Designing a minibinder for a Burkholderiales RNA-binding protein

The target is an RNA-binding protein from Burkholderiales, or possibly one domain of it: MAELLINHVQDSTSDEDVRGFLMKYGFPSYDRIQRIPGDGSRPAVLLTFDDLSVAALRKLVPRIHEMYWNNHTITALALNEPPRV

The starting design is a 92-residue minibinder: QLYREFLAKDVTVQPLGKNAPLTASARNGELYVRPRGKPEKRVVSIRLLPDALEFHFEDGSVARMKVVAMEIHPDVVRVWDENGASVILMRR

In silico complex, binder last:
């Protein structure tokens, strides 16, 4: 299981637009998406990939990091695996 | 022992997971946090310690989230409690 945080993804960009964009650049289809609106200045999405390792996700991140997409330059970060509880 | 300190106006706070130990909202540029079982209050600052995330409220009180793991990046901090719930702080 791995998680991807993408900043500067506006509410007007649909979940399916996010899925299609990532798959175009070689990511698997995400299993869950969560919106992180914050105060509106840095809208973000958190994507979960149940069947992808963090190491594998990190290799994909450079394909989209700092890319201009849908009128914004996005940033992408592969998060560490959460601790087991 | 203080890893980082944030003014509430400089960050956003997003609890994640079903059993999150707090809720958070932003209204008119101000951050509000409701610890589980306690009233919602306005946050003025947040402190990251090796074992806790502290929310310092306008009335001088403090709420502490016990932290068992953390991930620190320049613009993002994520912390986890012992139940696997987490909080993400993102620089505005």
């Amino acid at each position: 299981m791995a998680e991807l945080l993408i900043n500067h993804v506006q509410d007007s960009t649909s979940d399916e637009d996010v899925r299609g964009f990532l798959m175009k650049y070689g990511f698997p289809s995400y299993d869950r998406i969560q919106r992180i609106p914050g105060d509106g200045s840095r809208p973000a999405v958190l994507l979960t990939f149940d069947d992808l390792s963090v190491a594998a996700l990190r290799k994909l991140v450079p394909r989209i990091h700092e890319m201009y997409w849908n009128n914004h330059t996005i940033t992408a970060l592969a998060l560490n695996e959460p601790p087991r509880v | 022992q203080l890893y980082r300190e944030f003014l509430a106006k400089d960050v956003t706070v997003q609890p994640l997971g079903k059993n999150a130990p707090l809720t958070a909202s932003a209204r008119n540029g101000e951050l509000y946090v409701r610890p589980r079982g306690k009233p919602e209050k306005r946050v003025v600052s947040i402190r990251l310690l090796p074992d806790a995330l502290e929310f310092h409220f306008e009335d001088g009180s403090v709420a502490r989230m016990k932290v068992v793991a953390m991930e620190i990046h320049p613009d993002v901090v994520r912390v986890w409690d012992e139940n696997g719930a987490s909080v993400i702080l993102m620089r505005r």

All structures and binding effects described here are computed predictions, and none comes from an experiment.

1. What does G84→R do in the binder's tenth strand, where glycine only grazes the target's V85? Predicted binding is essentially unchanged. The arginine forms a hydrogen bond to the backbone of the target's P83, but a bond at the rim may gain little over one with water. The starting design remains the best design so far.

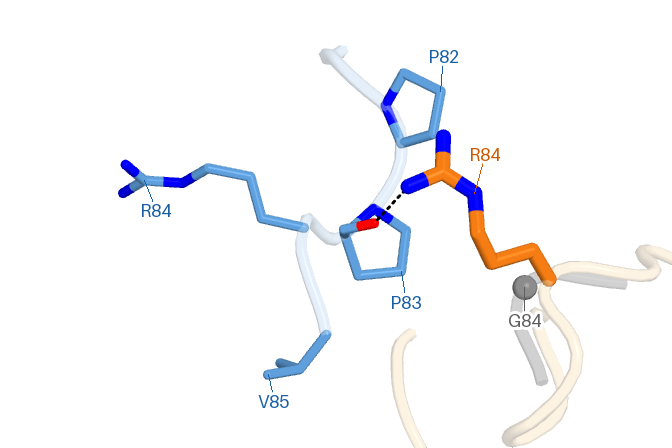
G84→R is shown near the target's P82, P83, R84 and V85, with the old side chain in gray, the new one in orange and target residues in blue. Throughout, dashed lines are the polar contacts of just the one model drawn; some don't hold up in repeat predictions, and the text doesn't count them.

2. How does L16→A fare in the second strand, where leucine lightly brushes the target's Q34 and L46? Predicted affinity decreases, and the change is dropped. Alanine keeps a faint contact with the same residues, so the contacts say little about why. The smaller side chain probably covers less of the nonpolar surface around the target's L46.

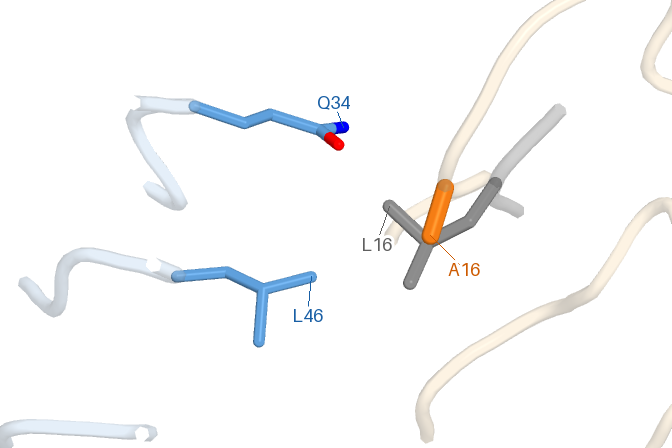
L16→A is shown beside the target's Q34 and L46.

3. What follows from R78→L/E82→A, given that the binder's R78 forms a salt bridge with the target's E3 and its E82 skims the target's V85? This variant is expected to be a weaker binder and is set aside. L78 rests against the target's L79, A82 still skims V85, and the binder's M90 gains contact with the target's A44. The lost salt bridge is a likely cause, although this round cannot separate the two changes.

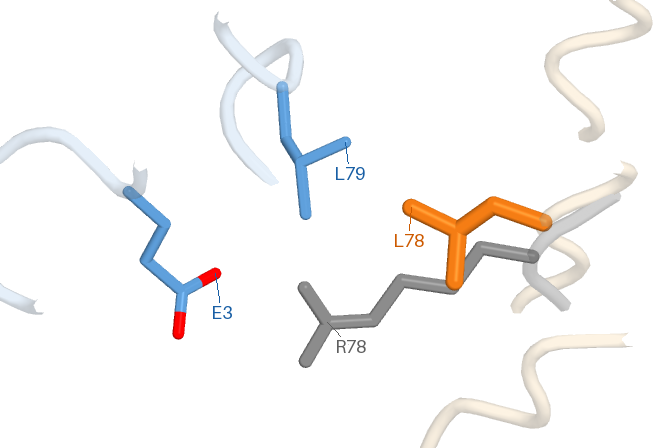
R78→L is shown with the target's E3 and L79.

4. What about R78→I/M90→Q, which replaces the partner of the target's E3 and a methionine lying against the target's R42? Predicted binding is reduced, so neither change is kept. I78 leans on the target's L79, and Q90 makes a hydrogen bond to the target's N7. These contacts apparently do not repay the loss of the charge pair and the methionine's packing, but either change could be responsible.

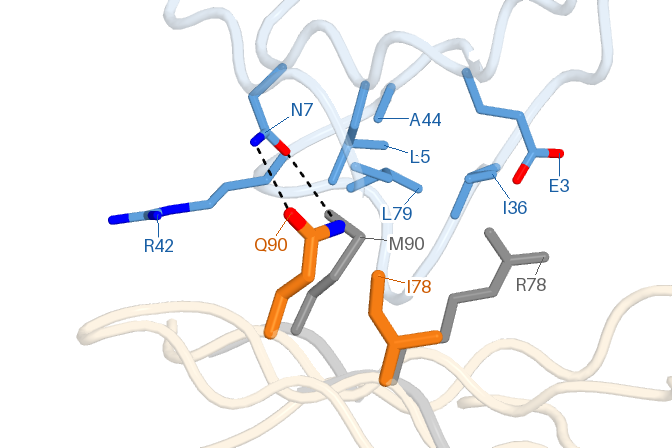
M90→Q and R78→I are shown among the target's E3, L5, N7, I36, R42, A44 and L79.

5. How does the design respond to H73→I/R92→T, where histidine sits against the target's L77 and the terminal arginine both contacts and forms a salt bridge with the target's D39? Predicted affinity decreases sharply, and the variant is discarded. It cannot be placed reliably on the target, so its contacts are unknown. Threonine cannot supply a positive charge for D39, and branched isoleucine may fit differently from a flat histidine ring, but the effects cannot be told apart.

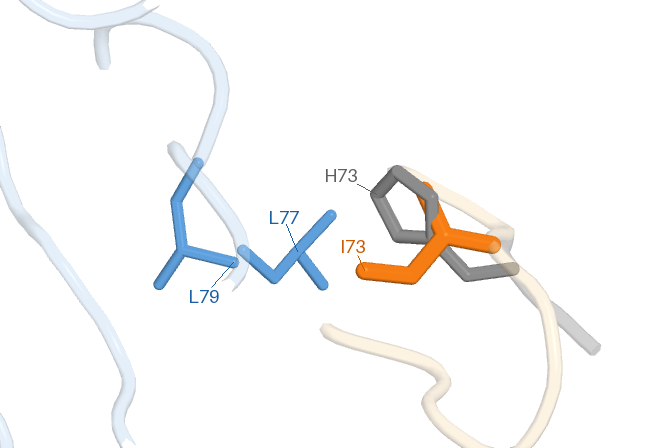
H73→I is shown near the target's L77 and L79, with the variant laid onto the earlier design's pose.

6. What does R78→Q do on its own, putting a neutral polar side chain in place of the arginine paired with the target's E3? The result is expected to be a weaker binder and is not carried forward. Glutamine only brushes the target's L79 and N80. The binder's E71 loses the target's L79 and shifts its hydrogen bond off the backbone of N80, while the binder's T12 loses the target's D39. Added contacts from the binder's L16 to the target's L46, and from its W80 to the target's N80, evidently do not compensate. This single change suggests that arginine's charge and reach matter here.

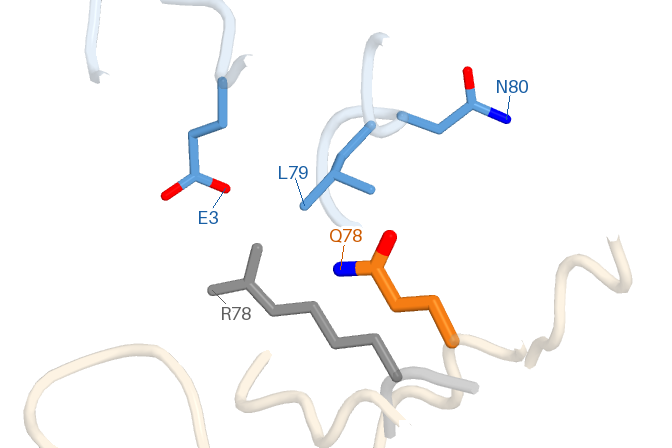
R78→Q is shown with the target's E3, L79 and N80.

7. What happens with T12→I/L16→F in the second strand, where threonine lies against the target's G38 and D39 and leucine just reaches its Q34 and L46? Predicted affinity increases greatly, and this becomes the best design so far. I12 keeps the contact with G38, while F16 settles against the target's Q34, I36 and L46. The binder's M90 now meets I36 too. The aromatic ring plausibly covers a largely nonpolar patch that leucine could hardly reach, though this round does not show each change's share.

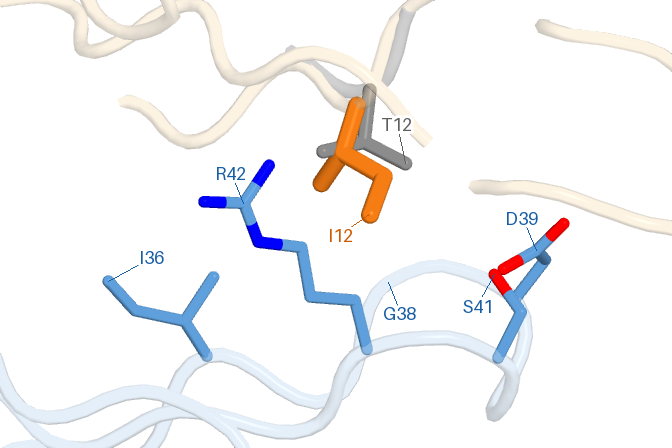
T12→I is shown with the target's I36, G38, D39, S41 and R42.

8. How does I12→L compare, swapping the isoleucine against the target's G38 for its isomer? Predicted binding is reduced, and isoleucine stays. Leucine touches the target's D39 as well as G38, so a wider contact is not necessarily a better one. Isoleucine, like the original threonine, branches close to the backbone, which may suit the binder's strand better. Leucine may also bring nonpolar bulk too near the charge of D39.

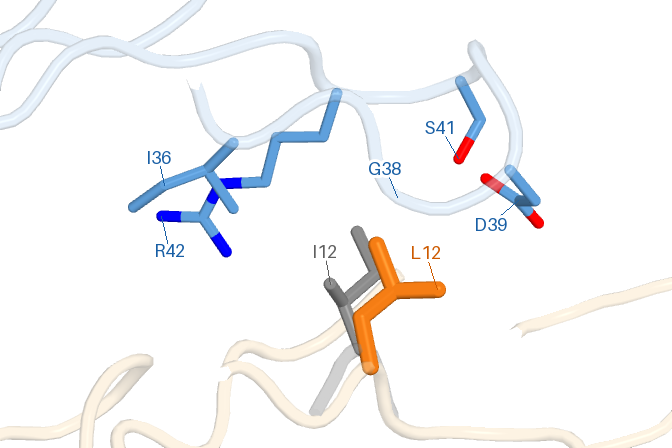
I12→L is shown beside the target's I36, G38, D39, S41 and R42.

9. What is the effect of V68→I in the eighth strand, where valine has no lasting contact with the target? Predicted binding is improved, and the change joins the best design so far. Isoleucine just reaches the target's V85, and the binder's M90 gains contact with the target's A44. The extra carbon may help the binder's own packing while preserving a strand-friendly shape, since the direct contact seems too faint to explain much.

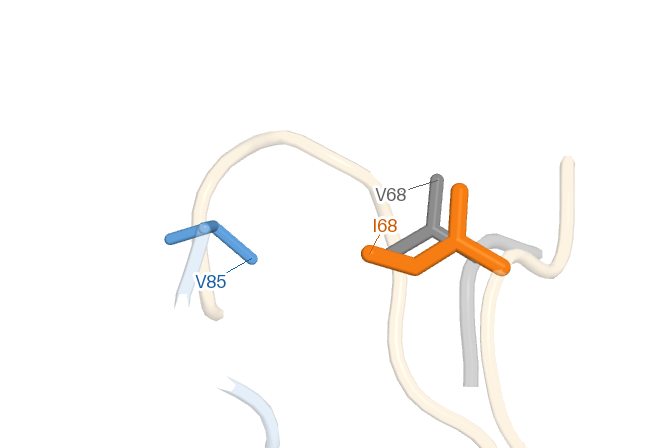
V68→I is shown near the target's V85.

10. What comes of V76→E in the ninth strand, where valine nestles against the target's L5 and L77? The variant is expected to be a much weaker binder and is rejected. No dependable bound arrangement emerges. The likely reason is that a charged carboxylate gives up water at considerable cost, and the target's leucines offer it no polar partner in return.

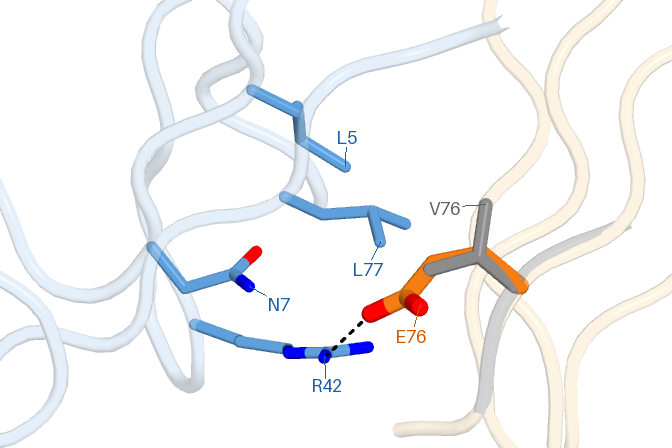
V76→E is shown with the target's L5, N7, R42 and L77.

11. Do I46→V/D81→L matter, when neither binder residue is in steady contact with the target? Predicted affinity decreases, and both changes are dropped. The new side chains make no steady contact either, yet the binder shifts on the target. Its K9 now meets the target's G38 and D39, with a backbone hydrogen bond to G38, while its I12, Q14 and F16 lose the target's G38, I36 and Q34 respectively. The effect is presumably indirect, through the binder's own structure, and cannot be assigned to one change.

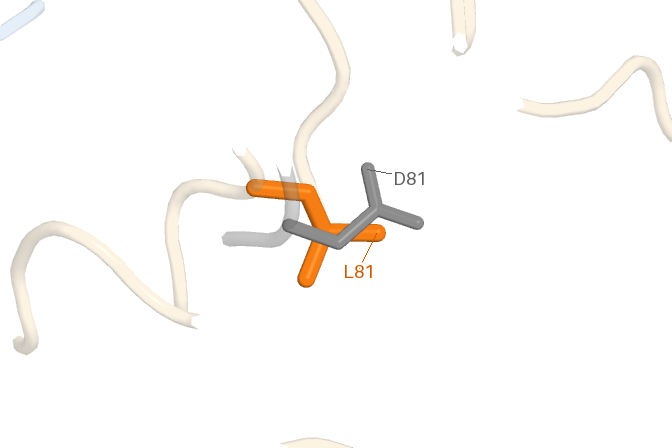
D81→L is shown with no target residue close enough to be drawn.

12. And what of S45→E/M70→A, in the binder's fifth and eighth strands, where neither residue keeps any contact with the target? Predicted affinity increases, and the best design so far now includes both changes. Neither E45 nor A70 makes a steady contact, so the interface does not explain the gain. An effect on the binder's fold or surface charge is possible, and the contribution of each change is unknown.

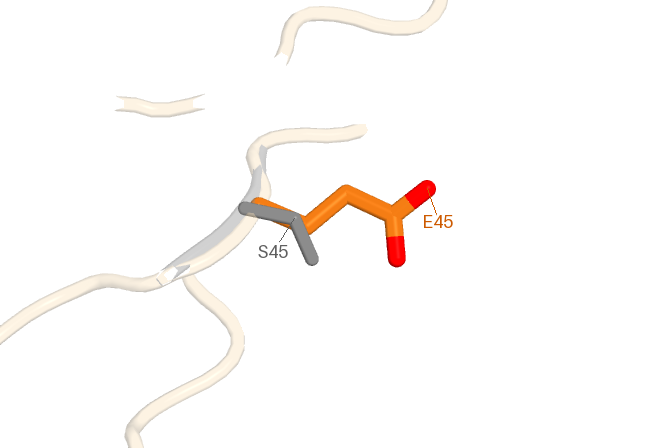
S45→E is shown with no target residue near enough to appear.

13. How does F16→S turn out, replacing the ring that lies across the target's Q34, I36 and L46? Predicted binding is greatly reduced, so phenylalanine stays. Serine makes a hydrogen bond to Q34 but gives up the nonpolar packing, and the binder's M90 loses the target's A44. Together with the earlier alanine result, this suggests that the patch rewards a large hydrophobic side chain much more than a hydrogen bond.

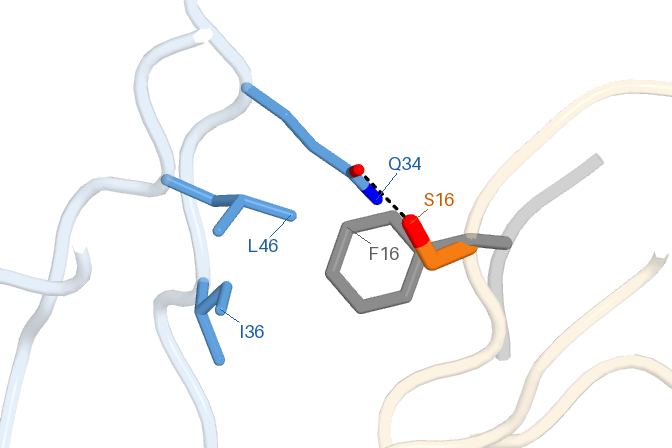
F16→S is shown against the target's Q34, I36 and L46.

14. What does D81→N do in the ninth strand, where aspartate now just grazes the target's V85? Predicted binding is about unchanged, and the best design so far keeps aspartate. Asparagine has no lasting contact with the target. Neither the negative charge nor the faint touch seems important when the replacement is polar and similar in size.

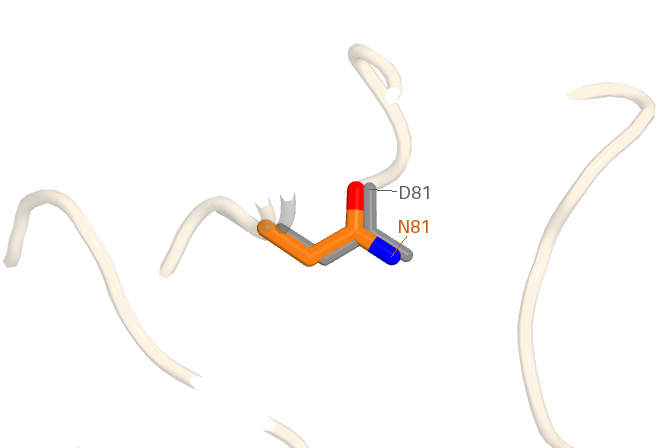
D81→N is shown without target residues, as none lies close enough.

15. What results from combining I12→L/F16→S, at the positions covering the target's G38 and its Q34, I36 and L46? Predicted affinity decreases steeply, and the pair is discarded. L12 touches the target's G38 and D39, S16 only skims Q34 and L46, and the binder's M90 again loses the target's A44. Each change was unfavorable alone, and removing the ring is probably enough to account for a drop this large.

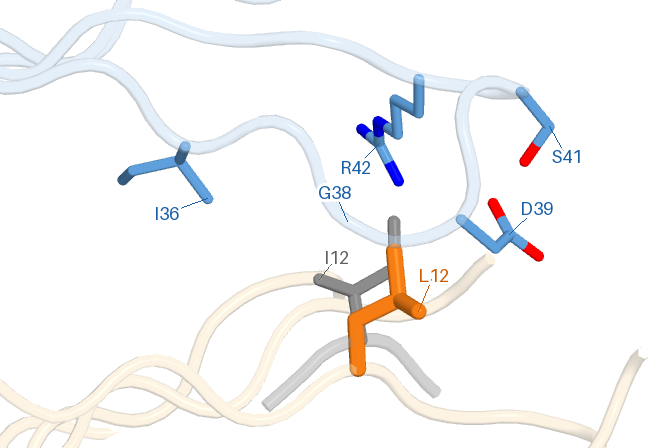
I12→L is shown near the target's I36, G38, D39, S41 and R42.

16. How do Q14→Y/R91→Y behave, where glutamine rests on the target's I36 and the arginine's backbone forms a hydrogen bond with the target's R42? The variant is expected to be a far weaker binder and is not kept. Y14 contacts the target's I36 and P37 and bonds to the backbone of its R35, while Y91 retains the backbone bond to R42. The binder's M90 loses the target's A44, but the contacts otherwise do little to explain so large a drop, and neither tyrosine can be singled out.

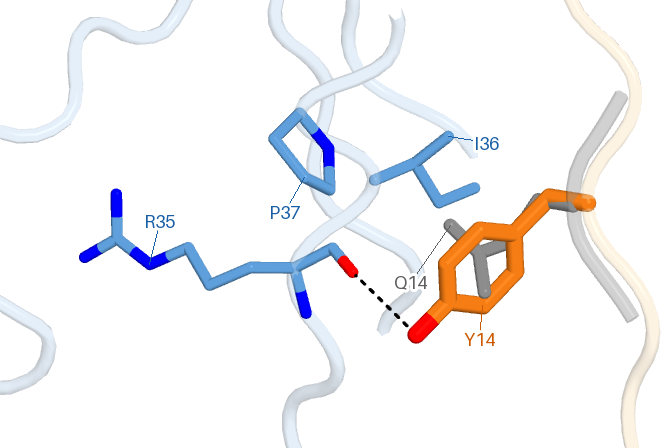
Q14→Y is shown with the target's R35, I36 and P37.

17. What does R78→L do alone, now that the arginine lies along the target's L79 as well as pairing with its E3? Predicted binding is strongly reduced, and arginine stays. Leucine contacts the target's L77 and L79, and the whole binder shifts. Its F16 leaves the target's Q34 and I36 for L79, its I12 loses the target's G38, and its I88 meets the target's L5 and L79. The salt bridge may therefore help hold the binder in register, which fits the decline seen with every replacement of R78.

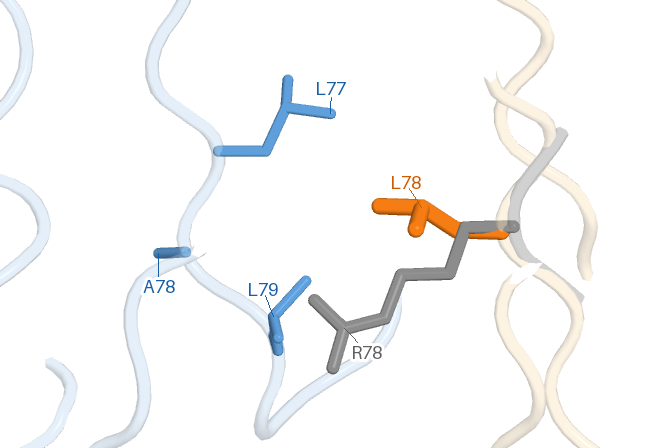
R78→L is shown with the target's L77, A78 and L79, with the old binder laid onto the new pose.

18. What happens with I12→L/D75→P, where isoleucine sits against the target's G38 and the aspartate, in a binder loop, lightly touches the target's R42? Predicted affinity decreases markedly, and the variant is rejected. Its position on the target is too uncertain for contacts to be read. I12→L alone cost less, so proline may add to the loss by constraining the loop just before the binder's V76 or by removing a negative charge near R42. D75→P is not tested alone, however.

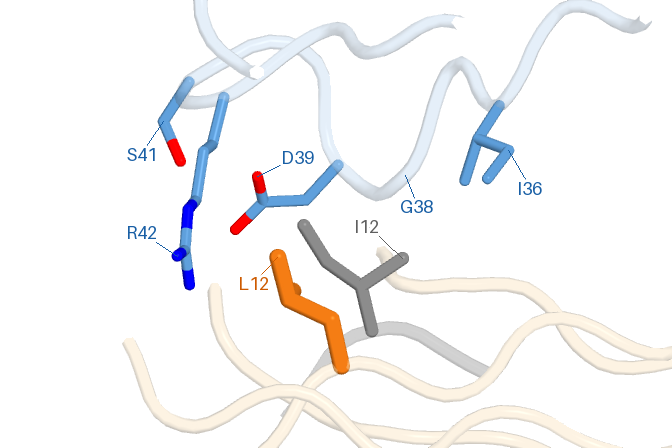
I12→L is shown alongside the target's I36, G38, D39, S41 and R42.

The best design overall comes from round 12 and carries T12→I/L16→F/S45→E/V68→I/M70→A. It is expected to be a much stronger binder than the starting design, and its interface is modelled with confidence.

Its sequence is: QLYREFLAKDVIVQPFGKNAPLTASARNGELYVRPRGKPEKRVVEIRLLPDALEFHFEDGSVARMKVIAAEIHPDVVRVWDENGASVILMRR

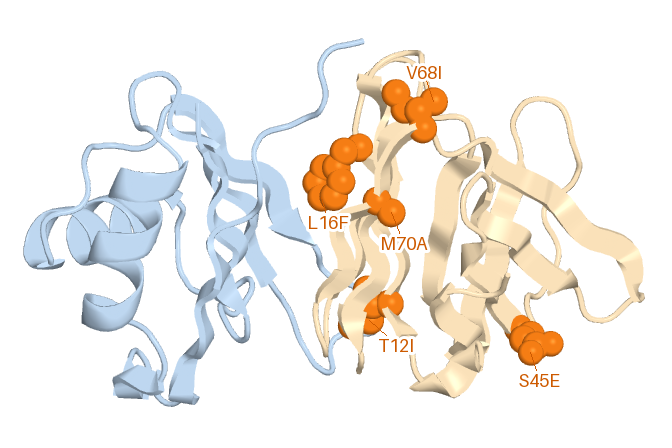
The final complex is shown with the target in pale blue, the binder in pale orange and the side chains that differ from the start as orange spheres.

What does this target want from a binder? The predictions favor a large hydrophobic side chain at binder position 16, with phenylalanine the best tried, over the target's Q34, I36 and L46. They also favor arginine at 78 to pair with the target's E3, nonpolar valine at 76 against its L5 and L77, and isoleucine over leucine at 12 beside its G38. Isoleucine at 68 and the pairing of E45 with A70 help as well, probably indirectly.

The rest of the modelled interface is less directly tested. The binder's M90 lies among the target's L5, I36, R42 and A44, its Q14 meets I36, and its H73 meets L77. Its R92 pairs with the target's D39, which its A26 also touches, and the backbone of its R91 bonds to the target's R42. Its E71 contacts the target's L79 and N80, while its A69 and W80 cover the target's P83, with W80 also reaching P82.

The predictions argue against small side chains at 16, a negative charge at 76 and neutral replacements at 78. Proline at 75 and the other unfavorable paired changes call for caution, though their individual effects are unresolved. Added hydrogen bonds bring no predicted gain in these rounds, and what the predictions favor most is close nonpolar packing held in place by the salt bridge to the target's E3.